# Mutating a nanobody against a DUF2470 domain-containing protein

The target is a DUF2470 domain-containing protein from Candidatus Kaiserbacteria bacterium.

Target sequence: MEKAVLYKVKPGQWNTWKEWCTEINTTLREEAILTLEEEQVLHELALGFSLGDDQYVIGFMQGECLPANTAHEINQKHRNMREQCLEKIDYAETLYNIQR

Starting nanobody, numbered sequentially along the chain: QVQLQESGGGLVQAGGSLRLSCAASGHTSSIDIVGWFRQAPGKEREFVGAIDLVFDFLSYADSVKDRFTISRDNAKNTVYLEMNNLKPEDTAVYYCAALLELTTEEYRPAVYDYWGQGTQVTVSS

Predicted starting complex, target first:
């Protein structure tokens, strides 16, 4: 199953958020993969786009999506960065899902 | 196929604290949201707060904001409601409830799929 959430980026936080995402995708990548295995998440991605002067983020996960273990520092920092940089707007509804 | 069991209620003096537990059993991996509600005699069931277990968002009713905290222990399949600085108007039966989908309408009792039996909280002056 898949879950997705839409965020609006808070004023002035787009570069800060992208830098954190880069850190996840590079220096913290193996730690991130270990947390996905624990959470039974097969695929996680974050997508960003601009609309007018505003930036938005889509957070997406596929799998069982078990709750994150908050004892891991990477998960604590991720939550803190979301609270600093993002405002939750809504959850996404699955319209179709086709996998090869 | 989900069962919920509240515990931790009781009698406490105004200004005191209590921690309620909501233990889930059965098909717990399907639970997306756990909500806390309360009902005083002669009143409608009232939203207290909720936790989204997928993205880890918290929401609270304005009347309990800054006094109540929701937390979780994944290993025990348990969600907690920590109630601080309790007031006589917090006296009610407290219920936990489970929702098998994500929604921004978690404040509405009608959307919840499973309910616990409730635990009494009494705050004396």
């Amino acid at each position: 199953m898949e879950k997705a959430v839409l965020y609006k980026v808070k004023p002035g936080q787009w570069n800060t958020w992208k830098e954190w995402c880069t850190e996840i995708n590079t220096t913290l990548r193996e730690e991130a993969i270990l947390t996905l295995e624990e959470e039974q998440v097969l695929h996680e991605l974050a997508l960003g786009f601009s609309l007018g002067d505003d930036q938005y983020v889509i957070g997406f996960m596929q799998g069982e999506c078990l709750p994150a273990n908050t004892a891991h520092e990477i998960n604590q920092k991720h939550r803190n960065m979301r609270e600093q940089c993002l405002e939750k707007i809504d959850y996404a509804e699955t319209l179709y899902n086709i996998q090869r | 196929q989900v069962q919920l069991q509240e515990s931790g209620g009781g009698l406490v003096q105004a200004g005191g604290s209590l921690r309620l537990s909501c233990a889930a059993s059965g098909h717990t991996s399907s639970i997306d949201i756990v909500g806390w509600f309360r009902q005083a005699p002669g009143k409608e069931r009232e939203f207290v707060g909720a936790i989204d277990l997928v993205f880890d968002f918290l929401s609270y009713a304005d009347s309990v904001k800054d006094r109540f905290t929701i937390s979780r222990d994944n290993a025990k399949n348990t969600v907690y409601l920590e109630m601080n600085n309790l007031k006589p108007e917090d006296t009610a039966v407290y219920y936990c409830a489970a929702l098998l989908e994500l929604t921004t309408e978690e404040y509405r009792p009608a959307v919840y799929d499973y309910w616990g039996q409730g635990t009494q909280v009494t705050v004396s002056s």

All structures and outcomes here are computed predictions, and none rests on a binding measurement.

## 1. F55L/T103F

F55L/T103F scores far below the starting design, which remains the running best. The binder's Phe55, in CDR2, lies against target Lys3, Ala4, Val5, Met61 and Tyr91, and its backbone hydrogen-bonds to Arg82. Thr103, in CDR3, only grazes target Tyr91. The variant cannot be placed reliably on the target, and either the lost ring at 55 or the added bulk at 103 could be responsible.

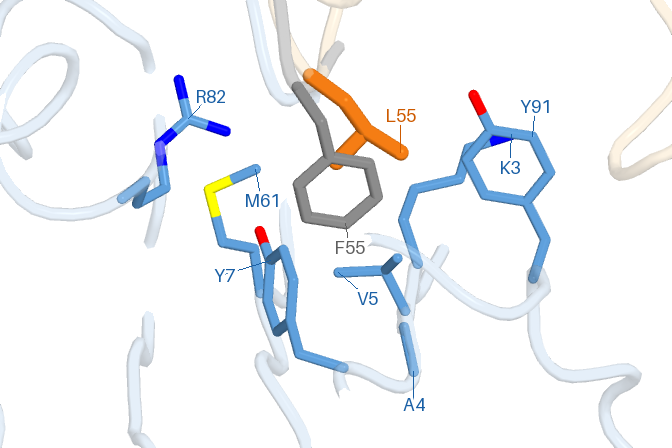
F55L, laid onto the earlier design's pose near target Lys3, Val5, Met61 and Tyr91, with the old side chain gray, the new one orange and target residues blue. The close-ups each come from a single predicted structure, whose polar contacts are dashed; the text follows the consensus of the predictions, so the two can differ.

## 2. F55M

On its own, F55M also scores far below the running best. Methionine is hydrophobic and flexible, yet the model finds no dependable binding mode. Greasiness alone appears insufficient for this patch of the target's strands, which may need the flat, rigid surface of a ring.

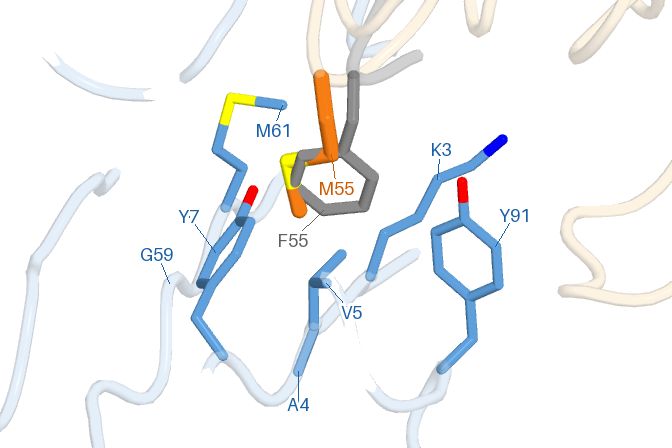
F55M beside target Lys3, Ala4, Val5, Met61 and Tyr91.

## 3. F55A/L102M

The pair F55A/L102M scores far below the running best. Alanine removes the binder's ring altogether, while methionine replaces a CDR3 leucine that rests against target Lys3 and Tyr91. No trustworthy complex emerges. Emptying the Phe55 site is a plausible cause, though the two effects cannot be separated.

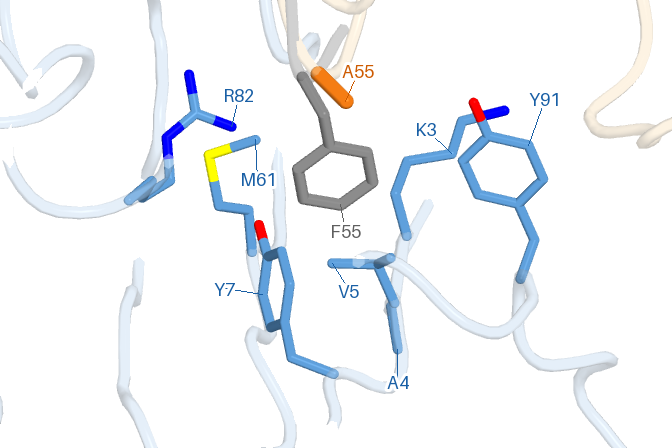
F55A, laid onto the earlier design's pose, with target Lys3, Val5, Met61 and Tyr91.

## 4. F55Y/L102I

With F55Y/L102I, the design scores far below the running best. Both mutations look conservative: one adds a hydroxyl to the ring, and the other moves a branch closer to the backbone. However, both binder positions contact target Lys3 and Tyr91, and changing them together leaves the docking uncertain.

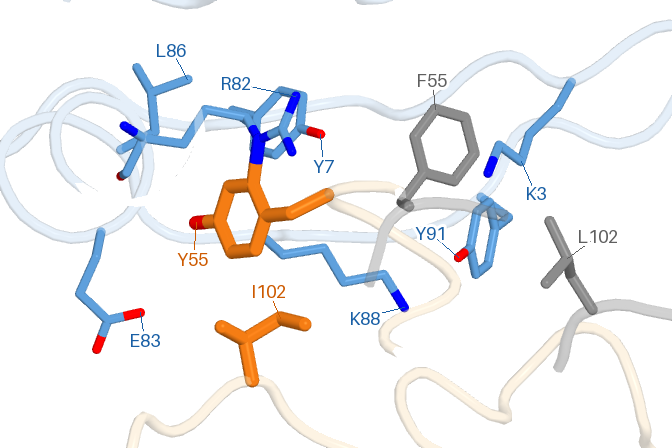
F55Y/L102I with target Lys3, Tyr7, Arg82 and Tyr91.

## 5. T104V

T104V scores above the running best and is carried forward. In CDR3, Thr104 contacted only target Tyr91, whereas valine also reaches Lys88 and Asp90. Exchanging a hydroxyl for a methyl preserves the shape and probably suits the nonpolar parts of these side chains. Salt bridges also appear elsewhere, from binder Asp56 to target Arg82 and from binder Glu106 to target Lys88.

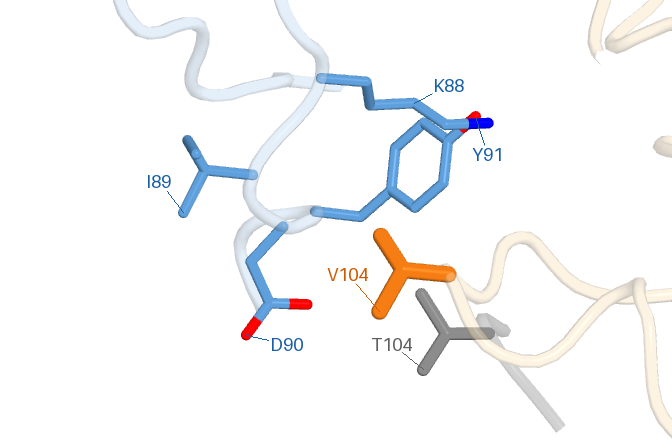
T104V beside target Lys88, Asp90 and Tyr91.

## 6. D52I/L102F

D52I/L102F scores far below the running best. The binder's Asp52, in CDR2, touches and hydrogen-bonds to target Tyr91, and an isoleucine side chain cannot form that bond. Phenylalanine at 102 may meanwhile crowd target Lys3 and Tyr91. Without a credible pose, neither explanation can be confirmed.

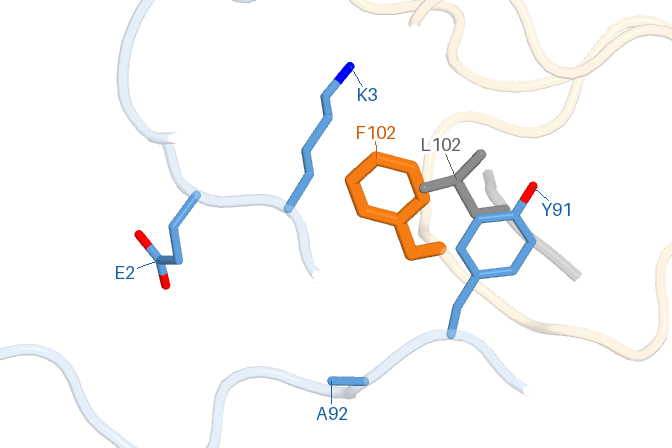
L102F near target Glu2, Lys3, Tyr91 and Ala92.

## 7. D52E

The mutation D52E scores about level with the running best and is not retained. Glutamate keeps the carboxylate, the hydrogen bond and the contact with target Tyr91, so the extra methylene seems to be tolerated. The salt bridge from binder Glu106 to target Lys88 disappears at no evident overall cost.

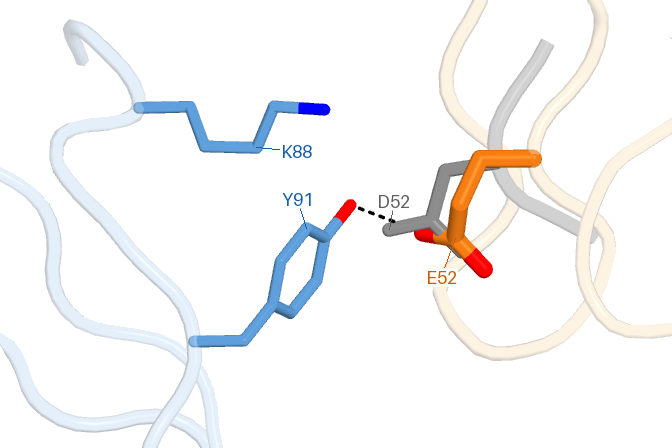
D52E with target Lys88 and Tyr91.

## 8. L58K

L58K scores below the running best. The binder's Leu58, in CDR2, leans against Arg79 on a target helix, but lysine makes no lasting contact, plausibly because like charges repel. Binder Asp56 also loses its salt bridge and backbone hydrogen bond to target Arg82, and framework Arg72 loses its hydrogen bond to the target's Ala68 backbone. A new contact between binder Phe57 and target Val5 does not compensate.

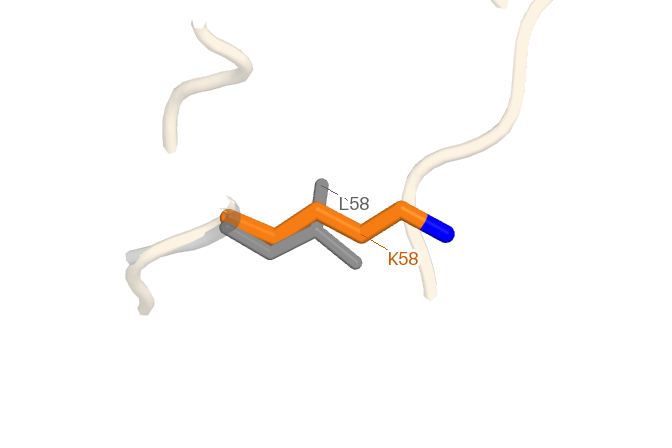
L58K, with the old binder laid onto the new pose and no target residue close enough to be drawn.

## 9. S59Q

For S59Q, the design scores roughly even with the running best, which stays in place. Serine and glutamine at this CDR2 position both merely brush target Lys88, so the longer polar side chain finds nothing new to engage.

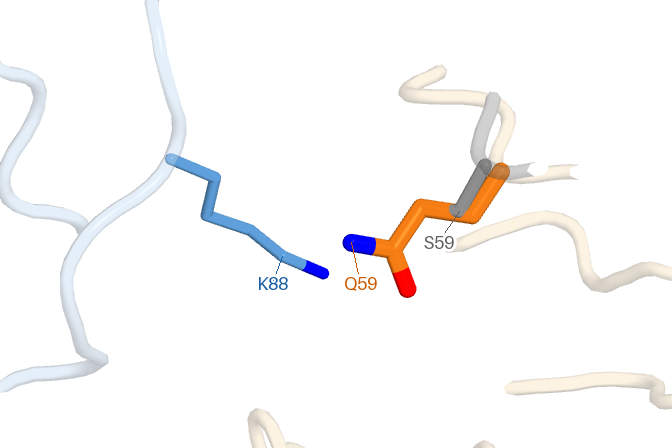
S59Q near target Lys88.

## 10. V104Y

V104Y scores far below the running best. The binder's valine fits against target Lys88, Asp90 and Tyr91, while tyrosine leaves the model unsure where the nanobody sits. Since threonine and valine are both accommodated, the likely limit is size.

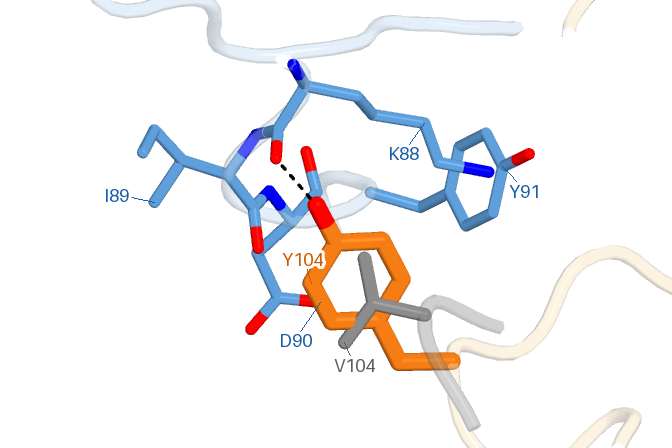
V104Y beside target Lys88, Asp90 and Tyr91.

## 11. D32A/D52E

Together, D32A/D52E scores about the same as the running best and is set aside. Alanine in CDR1 gives up the salt bridge from binder Asp32 to target Lys3, while Glu52 maintains its hold on target Tyr91. In the framework, Arg72 loses its hydrogen bond to target Ala68 but also escapes the like charge of Arg79, and Asn74 no longer nestles against target Pro67. As D52E alone was neutral, the Asp32 bridge appears dispensable.

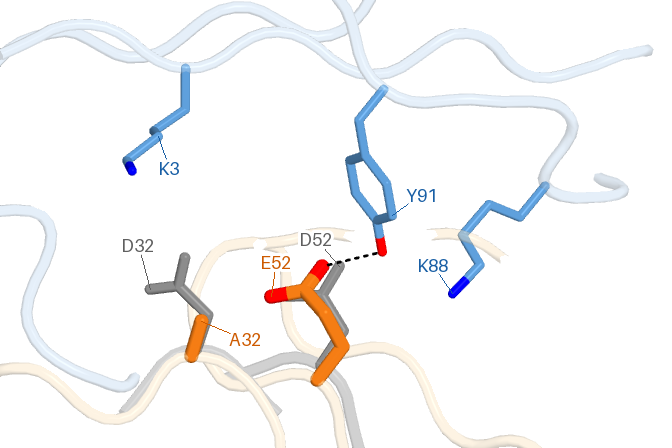
D32A/D52E with target Lys3, Lys88 and Tyr91.

## 12. F57D/A110S

The variant F57D/A110S scores far above the running best and replaces it. In CDR2, Phe57 lay among target Tyr7, Arg82 and Lys88. Aspartate stays in contact, hydrogen-bonds to Tyr7 and forms salt bridges with both basic residues. A carboxylate complements these donors and positive charges more directly than a phenyl ring does.

The surrounding network rearranges. Binder Asp52 gains a salt bridge to target Lys88 as Glu106 loses its own, and binder Asp56 loses its bridge to target Arg82 while gaining a backbone hydrogen bond to Arg79. Position 110, in CDR3, has no stable target contact before or after. F57D is therefore the likelier source of the gain, although it is never tested alone.

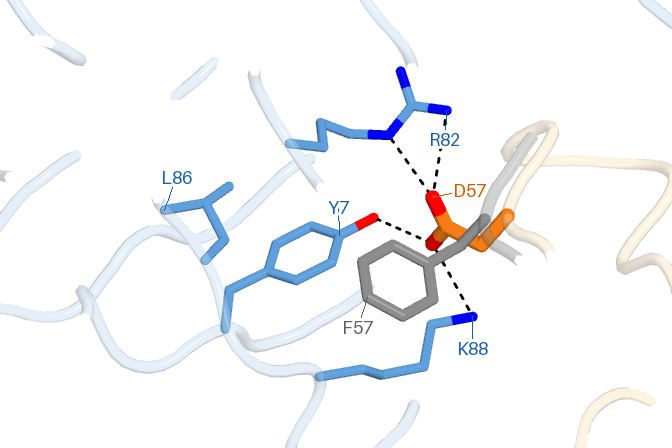
F57D among target Tyr7, Arg82 and Lys88.

## 13. F55Y

By itself, F55Y scores far below the running best. The binder's tyrosine retains the contacts of Phe55 and adds hydrogen bonds to the backbone of target Lys3, Ala4 and Gly59, so the contacts do not explain the drop. One possibility is that the site fits phenylalanine so closely that a hydroxyl costs more in crowding and lost hydration than its bonds repay.

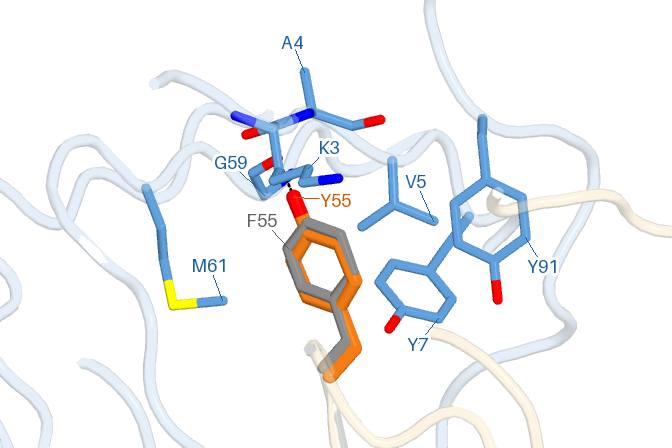
F55Y with target Lys3, Ala4, Val5, Gly59, Met61 and Tyr91.

## 14. D32A/D52E

Applied to the design that now carries F57D/A110S, D32A/D52E scores above the running best, and both mutations are kept. Binder position 32 again loses its salt bridge with target Lys3. Glu52, like the aspartate before it, bridges to target Lys88 and hydrogen-bonds to Tyr91. No new contact accounts for the improvement. The longer side chain may reach both partners more comfortably, but neither mutation is isolated here. The contrast with variant 11 shows that a predicted effect can depend on the surrounding sequence.

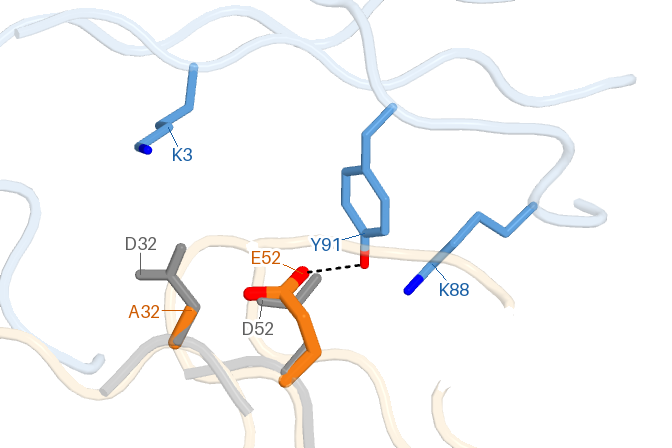
D32A/D52E beside target Lys3, Lys88 and Tyr91.

## 15. F55Y/D57S

F55Y/D57S scores far below the running best. Binder Tyr55 hydrogen-bonds to the backbone of target Lys3 and Ala4. Ser57 makes only a hydrogen bond to target Lys88, forfeiting aspartate's salt bridges and its bond to Tyr7. Elsewhere, binder Arg72 gains a hydrogen bond to target Ala68, but the Asp56–Ala68, Asn74–Pro67 and Leu102–Lys3 pairs (binder first) each lose an interaction. F55Y alone already caused a large drop, so the cost of serine is unknown.

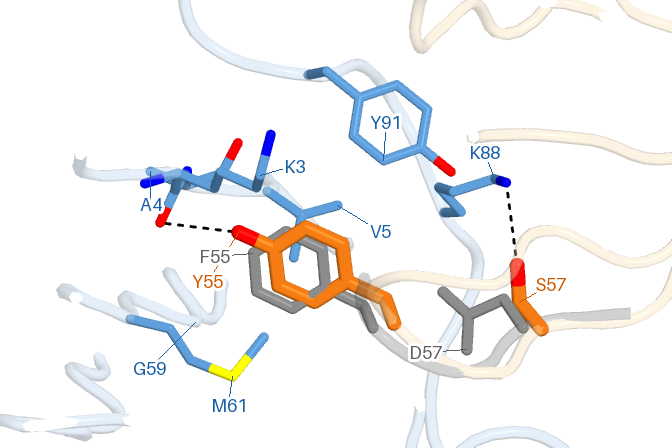
F55Y/D57S with target Lys3, Ala4, Met61, Lys88 and Tyr91.

## 16. L102I

The single mutation L102I scores below the running best. The binder's leucine touches both target Lys3 and Tyr91, whereas isoleucine keeps only Tyr91. The two side chains are isomers, which suggests that the position of the branch determines the reach.

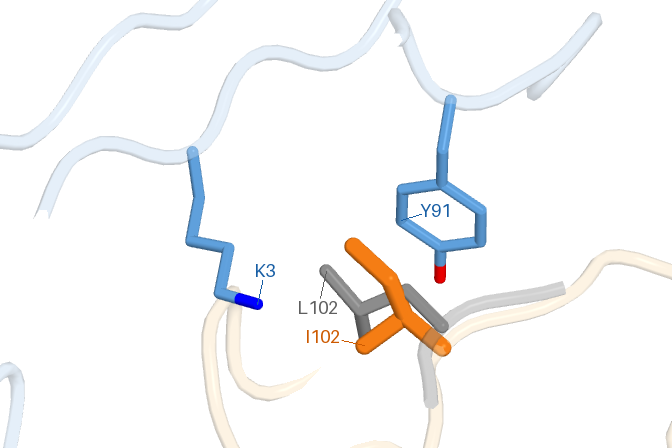
L102I near target Lys3 and Tyr91.

## The final design

The best design overall is variant 14, which carries D32A/D52E/F57D/T104V/A110S. It scores far above the starting nanobody, and its interface is predicted with confidence.

Final sequence: QVQLQESGGGLVQAGGSLRLSCAASGHTSSIAIVGWFRQAPGKEREFVGAIELVFDDLSYADSVKDRFTISRDNAKNTVYLEMNNLKPEDTAVYYCAALLELTVEEYRPSVYDYWGQGTQVTVSS

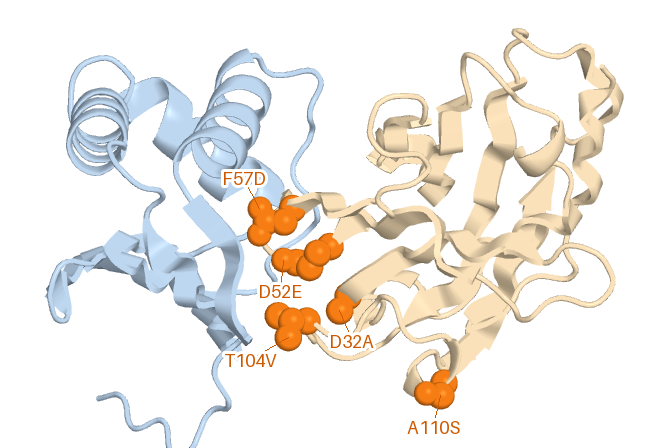
The whole final complex, with the target pale blue, the binder pale orange and the side chains that differ from the start shown as orange spheres.

## What this target wants from a binder

The predictions favor an interface led by CDR2, with phenylalanine at binder position 55 against target Lys3, Ala4, Val5, Gly59, Met61 and Tyr91. Every variant that replaces it fares far worse, even with tyrosine.

Around that ring, they favor acidic side chains facing the target's basic ones: binder Glu52 at Lys88 and Tyr91, Asp56 at Arg79, and Asp57 at Tyr7, Arg82 and Lys88. The salt bridge from binder position 32 to target Lys3 appears unnecessary.

Nonpolar contacts of the right shape complete the site, with binder Leu58 against target Arg79, Leu102 against Lys3 and Tyr91, and a compact Val104 beside Lys88, Asp90 and Tyr91. Framework Arg72 and Asn74, never mutated here, meet the target's Pro67–Ala68 loop. The predictions argue against a positive charge at binder position 58, a branch close to the backbone at 102 and a large ring at 104.